The starting design is a nanobody (VHH) modelled against a DUF5615 family PIN-like protein from Saprospirales.

Target sequence: MLKFVVDTQLPRKLSDKLDELGADSIHVSHYLAGHLFDDIEIKEIAIGQDRIIVSKDADFHNHFVLKGSPPKILLLKVGNISNKELLRFIELHYPDIFSFFEQGNNMIVIDRQSIAVYR

Starting nanobody: QVQLVETGGGLVQPGGSLRLSCAASGFIFSESIMGWARQVPGKGLEWVSYIIFDGVPKYQDSVKGRFTISRDNAKSTVYLQMNSLKPEDTAVYYCATDALFGPGSKPQPSWGQGTQVTVSS

Co-folded model of the target and the binder:
């Protein structure tokens, strides 16, 4: 079972969809003080609870390039996307996301055309 | 069942100090975010401080340098050391958590009953 923490910039419904797909997902807004959290708190949650960060924010990509894992990262490069399209996108790609993390990759970057995986 | 029990409130003169404690039970303390909020008379509830598992604390601007949050995972207790107290710090202080109960559980908000802090001459 993969565990996720979903960044503020992504909808809470994405975290719910990940749960429906068999993951253990928390959205930052689930926390009482979640509206005050920045990247530091999100990384602390991810490391402390062994969760993969789900984000659109290039700052997490830059952290991984410089410092690696932990935390593990799922980076969504999907641009402007409706919630409905985002949920379908995740549902379509979740089997691959699951397989790539289970194979020992620590970052997955996914857009509408491709999936890139990194150790 | 989640229990949060605050102690250490009371009456103190301006410039004085108090140490609040919150004893916690009924959830996985070491994996839960702990914090303090306060209800100031005539104002709404406001966050004072919170601390995530690795001990990196955050504070509202008005208490930075005066208040220190800490946690002891072995004792399932969170503390708030309040120094250089001012009359505007007068409030009911609540311990709060986003409680976790195990794998697959979601954070569940929980609050203590509160402890009164009164700063007055």
């Amino acid at each position: 079972m993969l565990k996720f923490v979903v960044d503020t910039q992504l909808p809470r419904k994405l975290s719910d969809k990940l749960d429906e797909l068999g993951a253990d997902s928390i959205h930052v807004s689930h926390y009482l003080a979640g509206h005050l959290f920045d990247d530091i708190e999100i990384k602390e949650i991810a490391i402390g609870q062994d969760r993969i960060i789900v984000s659109k924010d290039a700052d997490f990509h830059n952290h991984f390039v410089l410092k690696g894992s932990p935390p593990k990262i799922l980076l969504l490069k999907v641009g402007n996307i409706s919630n409905k399209e985002l949920l379908r996108f995740i549902e379509l790609h979740y089997p691959d996301i699951f397989s790539f993390f289970e194979q020992g990759n620590n970052m997955i970057v996914i857009d509408r055309q491709s999936i890139a995986v990194y150790r | 069942q989640v229990q949060l029990v605050e102690t250490g409130g009371g009456l103190v003169q301006p410039g004085g100090s108090l140490r609040l404690s919150c004893a916690a039970s009924g959830f996985i303390f070491s994996e839960s975010i702990m914090g303090w909020a306060r209800q100031v008379p005539g104002k709404g509830l406001e966050w004072v401080s919170y601390i995530i598992f690795d001990g990196v604390p955050k504070y509202q601007d008005s208490v930075k340098g005066r208040f220190t949050i800490s946690r002891d995972n072995a004792k399932s207790t969170v503390y708030l050391q309040m120094n250089s107290l001012k009359p505007e710090d007068t409030a009911v202080y609540y311990c709060a958590t986003d409680a976790l109960f195990g794998p697959g559980s979601k954070p569940q908000p929980s609050w203590g009953q509160g402890t009164q802090v009164t700063v007055s001459s």

Residues are numbered sequentially along each chain, without an antibody numbering scheme. The nanobody's CDR2 lies along the target helix running from Glu41 to Gln49. Its framework residues Trp47 and Trp111, together with Asp98 and Pro109 of CDR3, gather around the target's loop residue Leu32. CDR3 also extends Lys106 to the target's Asp19 and Asp24, while Ile33 of CDR1 rests on the target's Tyr31, Phe37 and Ile45.

All structures and outcomes here are computed, not measured, with binding judged by how a structure prediction model rates each interface. Each variant makes replacements in the nanobody and is compared with the baseline, the best design so far.

## Phe53Lys

Phe53Lys in CDR2 is predicted to be tolerated, and the baseline stays. The ring lies against the target's Glu44, Ile45, Gly48 and Gln49, whereas lysine finds no lasting partner. New contacts from CDR3 to the target's Ile26 and His30 may offset the loss.

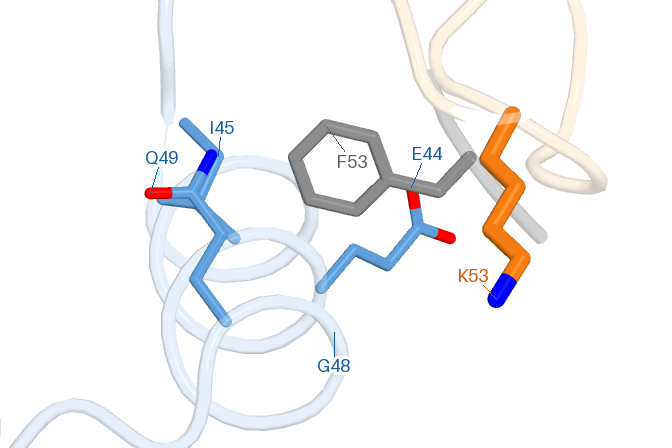
Phe53Lys beside target Glu44, Ile45, Gly48 and Gln49, with the old side chain gray, the new one orange and target residues blue. These views use one predicted model apiece and draw its polar contacts as dashes; the text follows the consensus of the predictions, so the two can differ.

## Leu100Gln

With Leu100Gln in CDR3, predicted affinity rises, making this the baseline. Leucine only grazes the target's Ile26 and Gln49, and glutamine is just as loosely placed by Gln49 and Arg51. The benefit may be indirect, as the nanobody's Pro107 gains a backbone hydrogen bond to the target's His30.

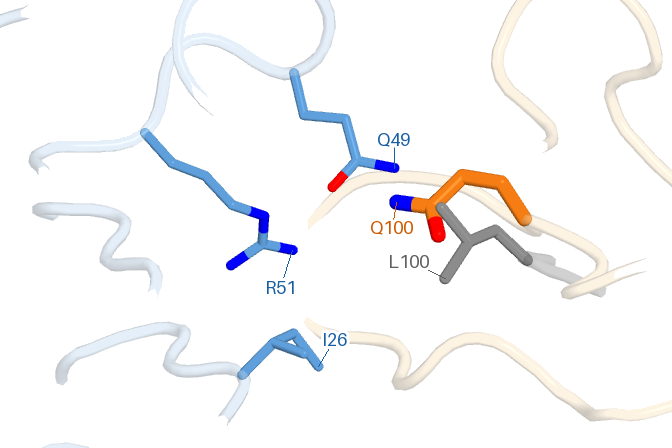
Leu100Gln near target Ile26, Gln49 and Arg51.

## Glu31Asp and Phe53Lys

Combining Glu31Asp in CDR1 with Phe53Lys is predicted to impair binding. The shorter aspartate loses a light touch on the target's Gln49, and lysine only skims Gly48 where the ring covered the helix. Phe53Lys was neutral earlier, but on another baseline, so Glu31Asp cannot be singled out.

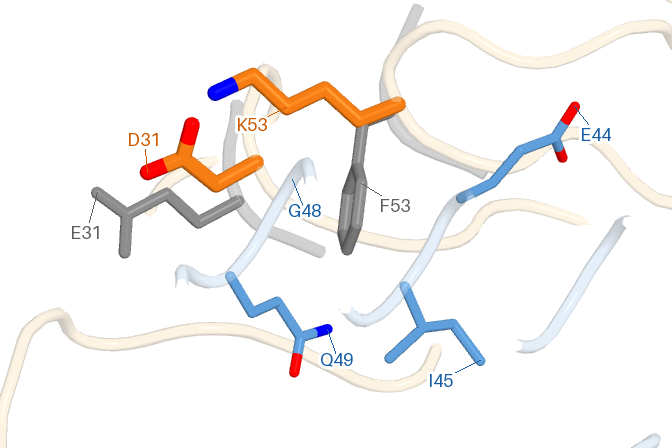
Phe53Lys and Glu31Asp, with target Glu44, Ile45, Gly48 and Gln49.

## Ile52Asp

Ile52Asp in CDR2 is predicted to be severely damaging, and no reliable pose emerges. Isoleucine nestles among the target's Phe37, Glu41, Glu44 and Ile45. Aspartate would remove that hydrophobic packing and put a negative charge between glutamates, a likely source of repulsion.

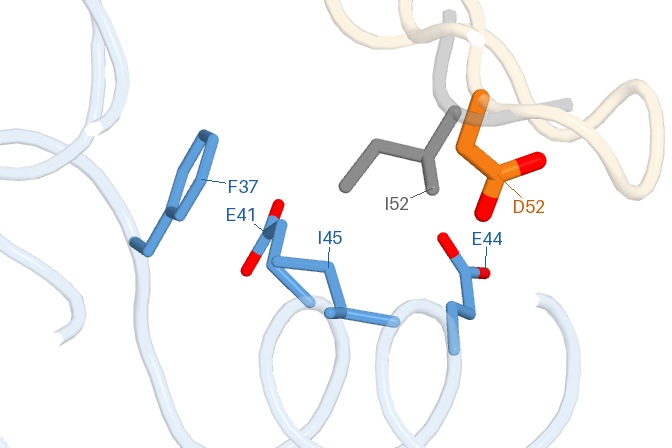
Ile52Asp laid onto the earlier design's pose, among target Phe37, Glu41, Glu44 and Ile45.

## Thr97Asp

Predicted affinity falls steeply with Thr97Asp in CDR3. Threonine merely brushes the target's Leu32 and aspartate makes no stable contact, which hardly explains so large a drop. The added charge might unsettle the base of the loop.

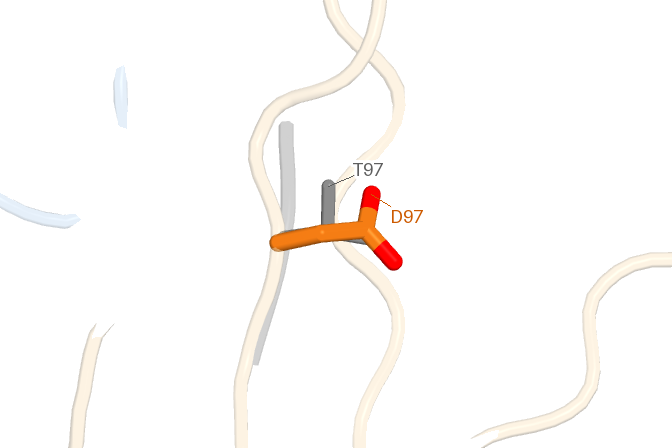
Thr97Asp, with no target residue close enough to draw.

## Ile52Val and Phe53Ser

For Ile52Val with Phe53Ser, predicted affinity is lower. Valine keeps the helix contacts but no longer reaches the target's Phe37, and serine gives up the ring's hold on Ile45, Gly48 and Gln49. Both side chains shrink, so thinner packing is a plausible cause.

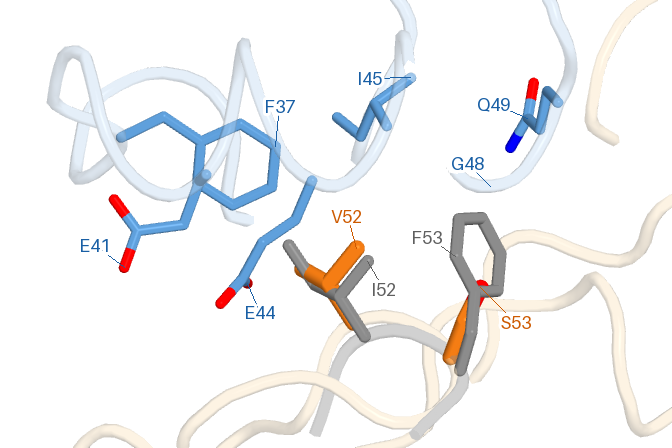
Ile52Val and Phe53Ser against target Phe37, Glu41, Glu44, Ile45, Gly48 and Gln49.

## Phe53Leu and Lys106Leu

Phe53Leu together with Lys106Leu is predicted to impair binding greatly, leaving the docking uncertain. In the baseline, Lys106 forms salt bridges to the target's Asp19 and Asp24 and a hydrogen bond to the Ser25 backbone. A leucine side chain can supply none of these, though the loss of the ring at 53 may also contribute.

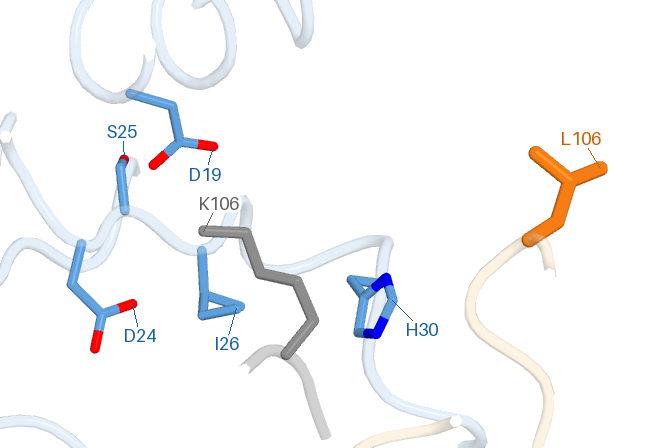
Lys106Leu laid onto the earlier design's pose, near target Asp19, Asp24, Ser25, Ile26 and His30.

## Tyr50Met and Ile52Asn

Making Tyr50Met and Ile52Asn in CDR2 sharply lowers predicted affinity. Methionine retains tyrosine's packing on the target's Phe37 and Glu41, but loses Ala33, Leu36 and the hydrogen bond to Glu41. Asparagine trades isoleucine's packing for a hydrogen bond to Glu44, apparently a poor exchange. The nanobody's Asp54 also ends up near the like-charged Glu44.

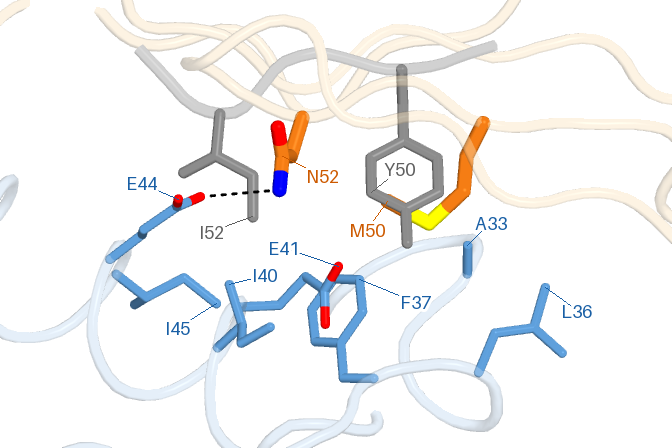
Tyr50Met and Ile52Asn, with target Ala33, Leu36, Phe37, Glu41, Glu44 and Ile45.

## Gln100Phe and Pro103Arg

Gln100Phe plus Pro103Arg, both in CDR3, is predicted to be advantageous and becomes the baseline. Phenylalanine settles against the target's Gln49, which glutamine only grazed. Arginine, like proline, scarcely meets the target's Asp24, although its charge could suit that acidic area. Elsewhere, the nanobody's Lys58 gains a salt bridge to Asp38 while Lys106 loses its bridge to Asp24. Neither replacement can take sole credit.

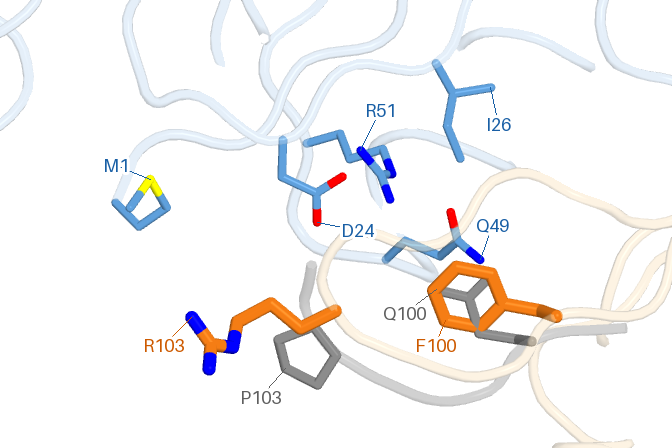
Gln100Phe and Pro103Arg near target Asp24, Ile26, Gln49 and Arg51.

## Ile52Tyr

Ile52Tyr sends predicted affinity far down, and the model cannot place the nanobody with confidence. The space that isoleucine fills between the target's Phe37 and the helix is probably too tight for an aromatic ring.

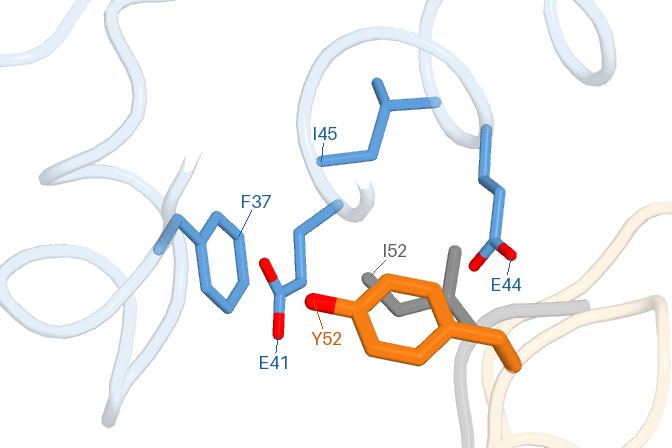
Ile52Tyr among target Phe37, Glu41, Glu44 and Ile45.

## Lys58Leu

Lys58Leu in CDR2 is predicted to be damaging. Lysine's salt bridges to the target's Asp38 and Glu41 give way to glancing contacts with Leu36 and Glu41. The nanobody's Tyr50 also loses its hydrogen bond to Glu41, so leucine may disturb the polar arrangement around that glutamate.

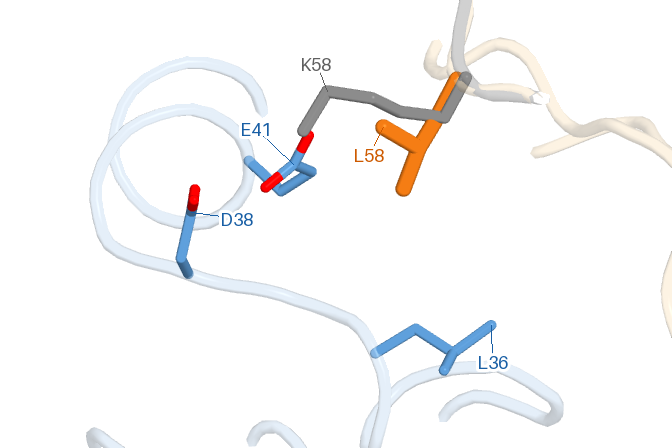
Lys58Leu beside target Leu36, Asp38 and Glu41.

## Ile33Val and Lys58Ser

Ile33Val in CDR1 with Lys58Ser is predicted to improve binding, and both enter the baseline. Valine keeps the target's Tyr31 but lets go of Phe37, while serine forfeits the salt bridges and only brushes Glu41. These contacts do not explain the gain, but they show that the bridges are dispensable here. Unlike leucine at 58, the serine-containing variant preserves the hydrogen bond from the nanobody's Tyr50.

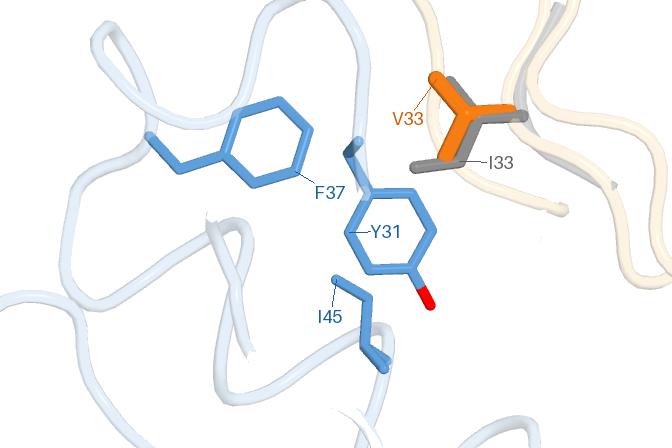
Ile33Val near target Tyr31, Phe37 and Ile45.

## Phe53Lys and Phe100Leu

Predicted affinity is much lower with Phe53Lys and Phe100Leu, and no dependable pose is found. Both baseline rings lean on the target's Gln49, with Phe53 also covering Glu44, Ile45 and Gly48. Lys53 and Leu100 coexisted harmlessly in the first variant, so their effect seems to depend on the replacements adopted since.

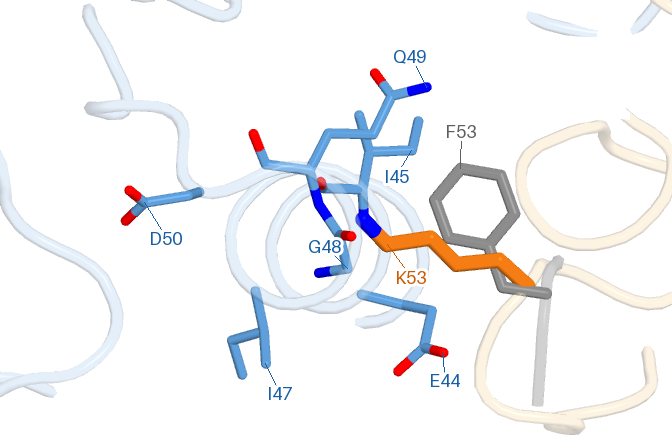
Phe53Lys laid onto the earlier design's pose, beside target Glu44, Ile45, Gly48 and Gln49.

## Ile52Tyr and Lys106Tyr

Pairing Ile52Tyr with Lys106Tyr is predicted to be very damaging, with the complex left unresolved. Tyrosine at 106 cannot reproduce lysine's salt bridge to the target's Asp19. However, Ile52Tyr alone already caused a large predicted loss, so this says little about position 106.

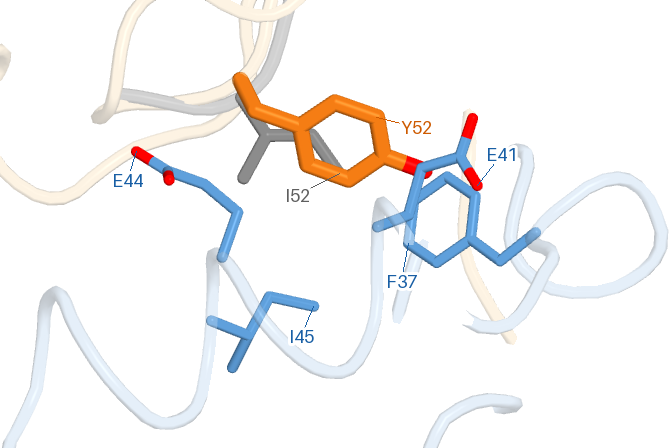
Ile52Tyr laid onto the earlier design's pose, with target Phe37, Glu41, Glu44 and Ile45.

## Tyr50Phe and Asp98Glu

With Tyr50Phe and Asp98Glu, predicted affinity falls. Without the hydroxyl, position 50 loses its hydrogen bond to the target's Glu41, and its contact with Ala33 goes too. Glutamate keeps aspartate's contacts and adds a hydrogen bond to the Ala33 backbone, but the nanobody's Trp47 slips off Leu32. Either the missing hydroxyl or the longer acid could be responsible.

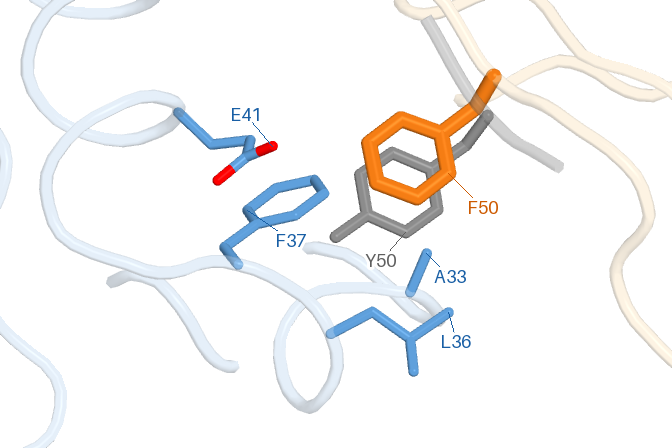
Tyr50Phe against target Ala33, Leu36, Phe37 and Glu41.

## Ile52Tyr on the current baseline

Ile52Tyr alone is predicted to impair binding heavily here too. This time a pose is available, in which tyrosine touches the target's Phe37, Glu41 and Glu44 but loses Ile45. The nanobody's Asp54 sits close to Glu44, suggesting that the bulky ring shifts CDR2 and brings like charges together.

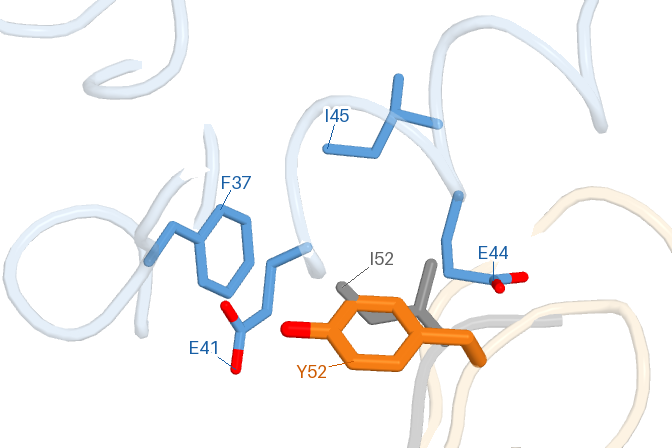
Ile52Tyr with target Phe37, Glu41, Glu44 and Ile45.

## Asp54Leu and Pro107Ser

Asp54Leu in CDR2 and Pro107Ser in CDR3 together bring a large fall in predicted affinity, without a trustworthy pose. Asp54 has no regular target partner, whereas Pro107 sits against the target's Ile26, His30 and Tyr31. Losing proline's packing and rigidity is the more obvious suspect, but Asp54 could help shape its own loop.

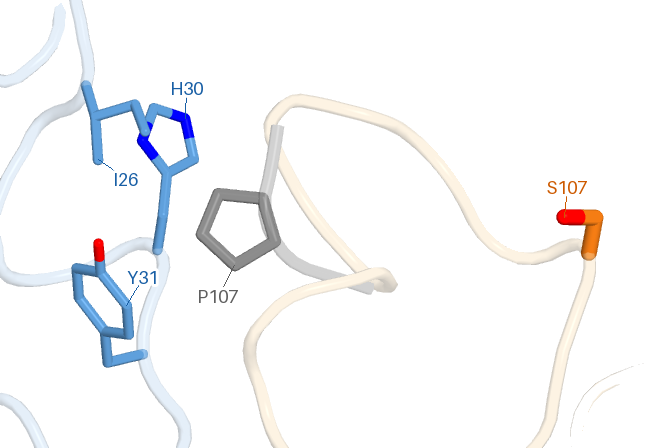
Pro107Ser laid onto the earlier design's pose, near target Ile26, His30 and Tyr31.

## Phe53Leu

On its own, Phe53Leu is predicted to be damaging. Leucine still meets the target's Gly48 and Gln49 but not Glu44 or Ile45. The nanobody's Ile52 also loses Ile45, and Asp54 approaches Glu44. On this baseline, the ring appears to help seat CDR2 on the helix.

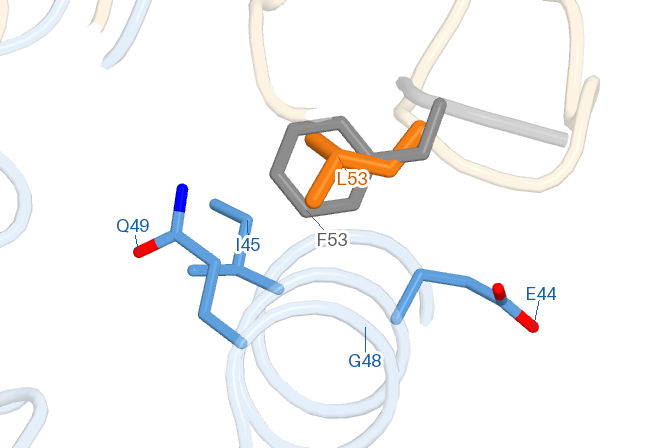
Phe53Leu beside target Glu44, Ile45, Gly48 and Gln49.

## What the predictions favor

The best design carries Ile33Val, Lys58Ser, Leu100Phe and Pro103Arg. Its predicted binding is far better than that of the start, and its interface is modelled with confidence.

Final nanobody: QVQLVETGGGLVQPGGSLRLSCAASGFIFSESVMGWARQVPGKGLEWVSYIIFDGVPSYQDSVKGRFTISRDNAKSTVYLQMNSLKPEDTAVYYCATDAFFGRGSKPQPSWGQGTQVTVSS

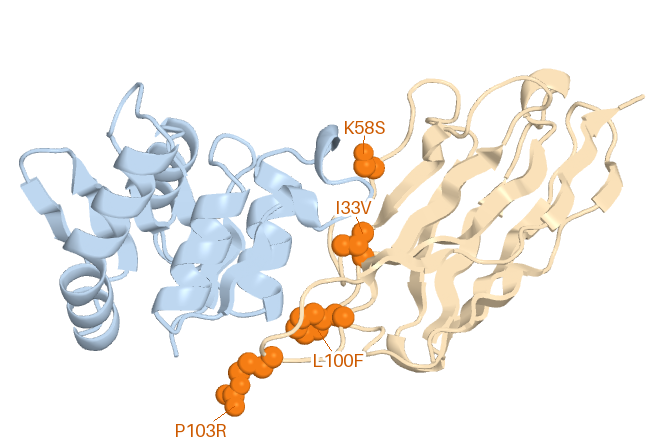
The whole final complex, with the target pale blue, the nanobody pale orange and side chains that differ from the start as orange spheres.

The predictions favor close hydrophobic packing on the target's Phe37 and neighboring helix. Isoleucine at nanobody position 52 is the clearest preference, since every variant that changes it fares worse. Tyr50 supplies a ring and a hydroxyl for the target's Glu41. Phenylalanines at 53 and 100 cover the helix around Gln49, although the need for Phe53 depends on context.

Elsewhere, the favored design keeps Trp47, Asp98, Pro109 and Trp111 around the target's Leu32, a positive Lys106 facing Asp19, and a rigid Pro107 against His30 and Tyr31. Evidence for Asp98, Lys106 and Pro107 comes only from paired replacements, and the others in this group are untested. Smaller side chains at 33 and 58 are favored as a pair.

The models argue against aspartate or a bulky ring at 52, aspartate at 97 and leucine at 58, and they suggest avoiding changes that push the nanobody's Asp54 toward the target's Glu44.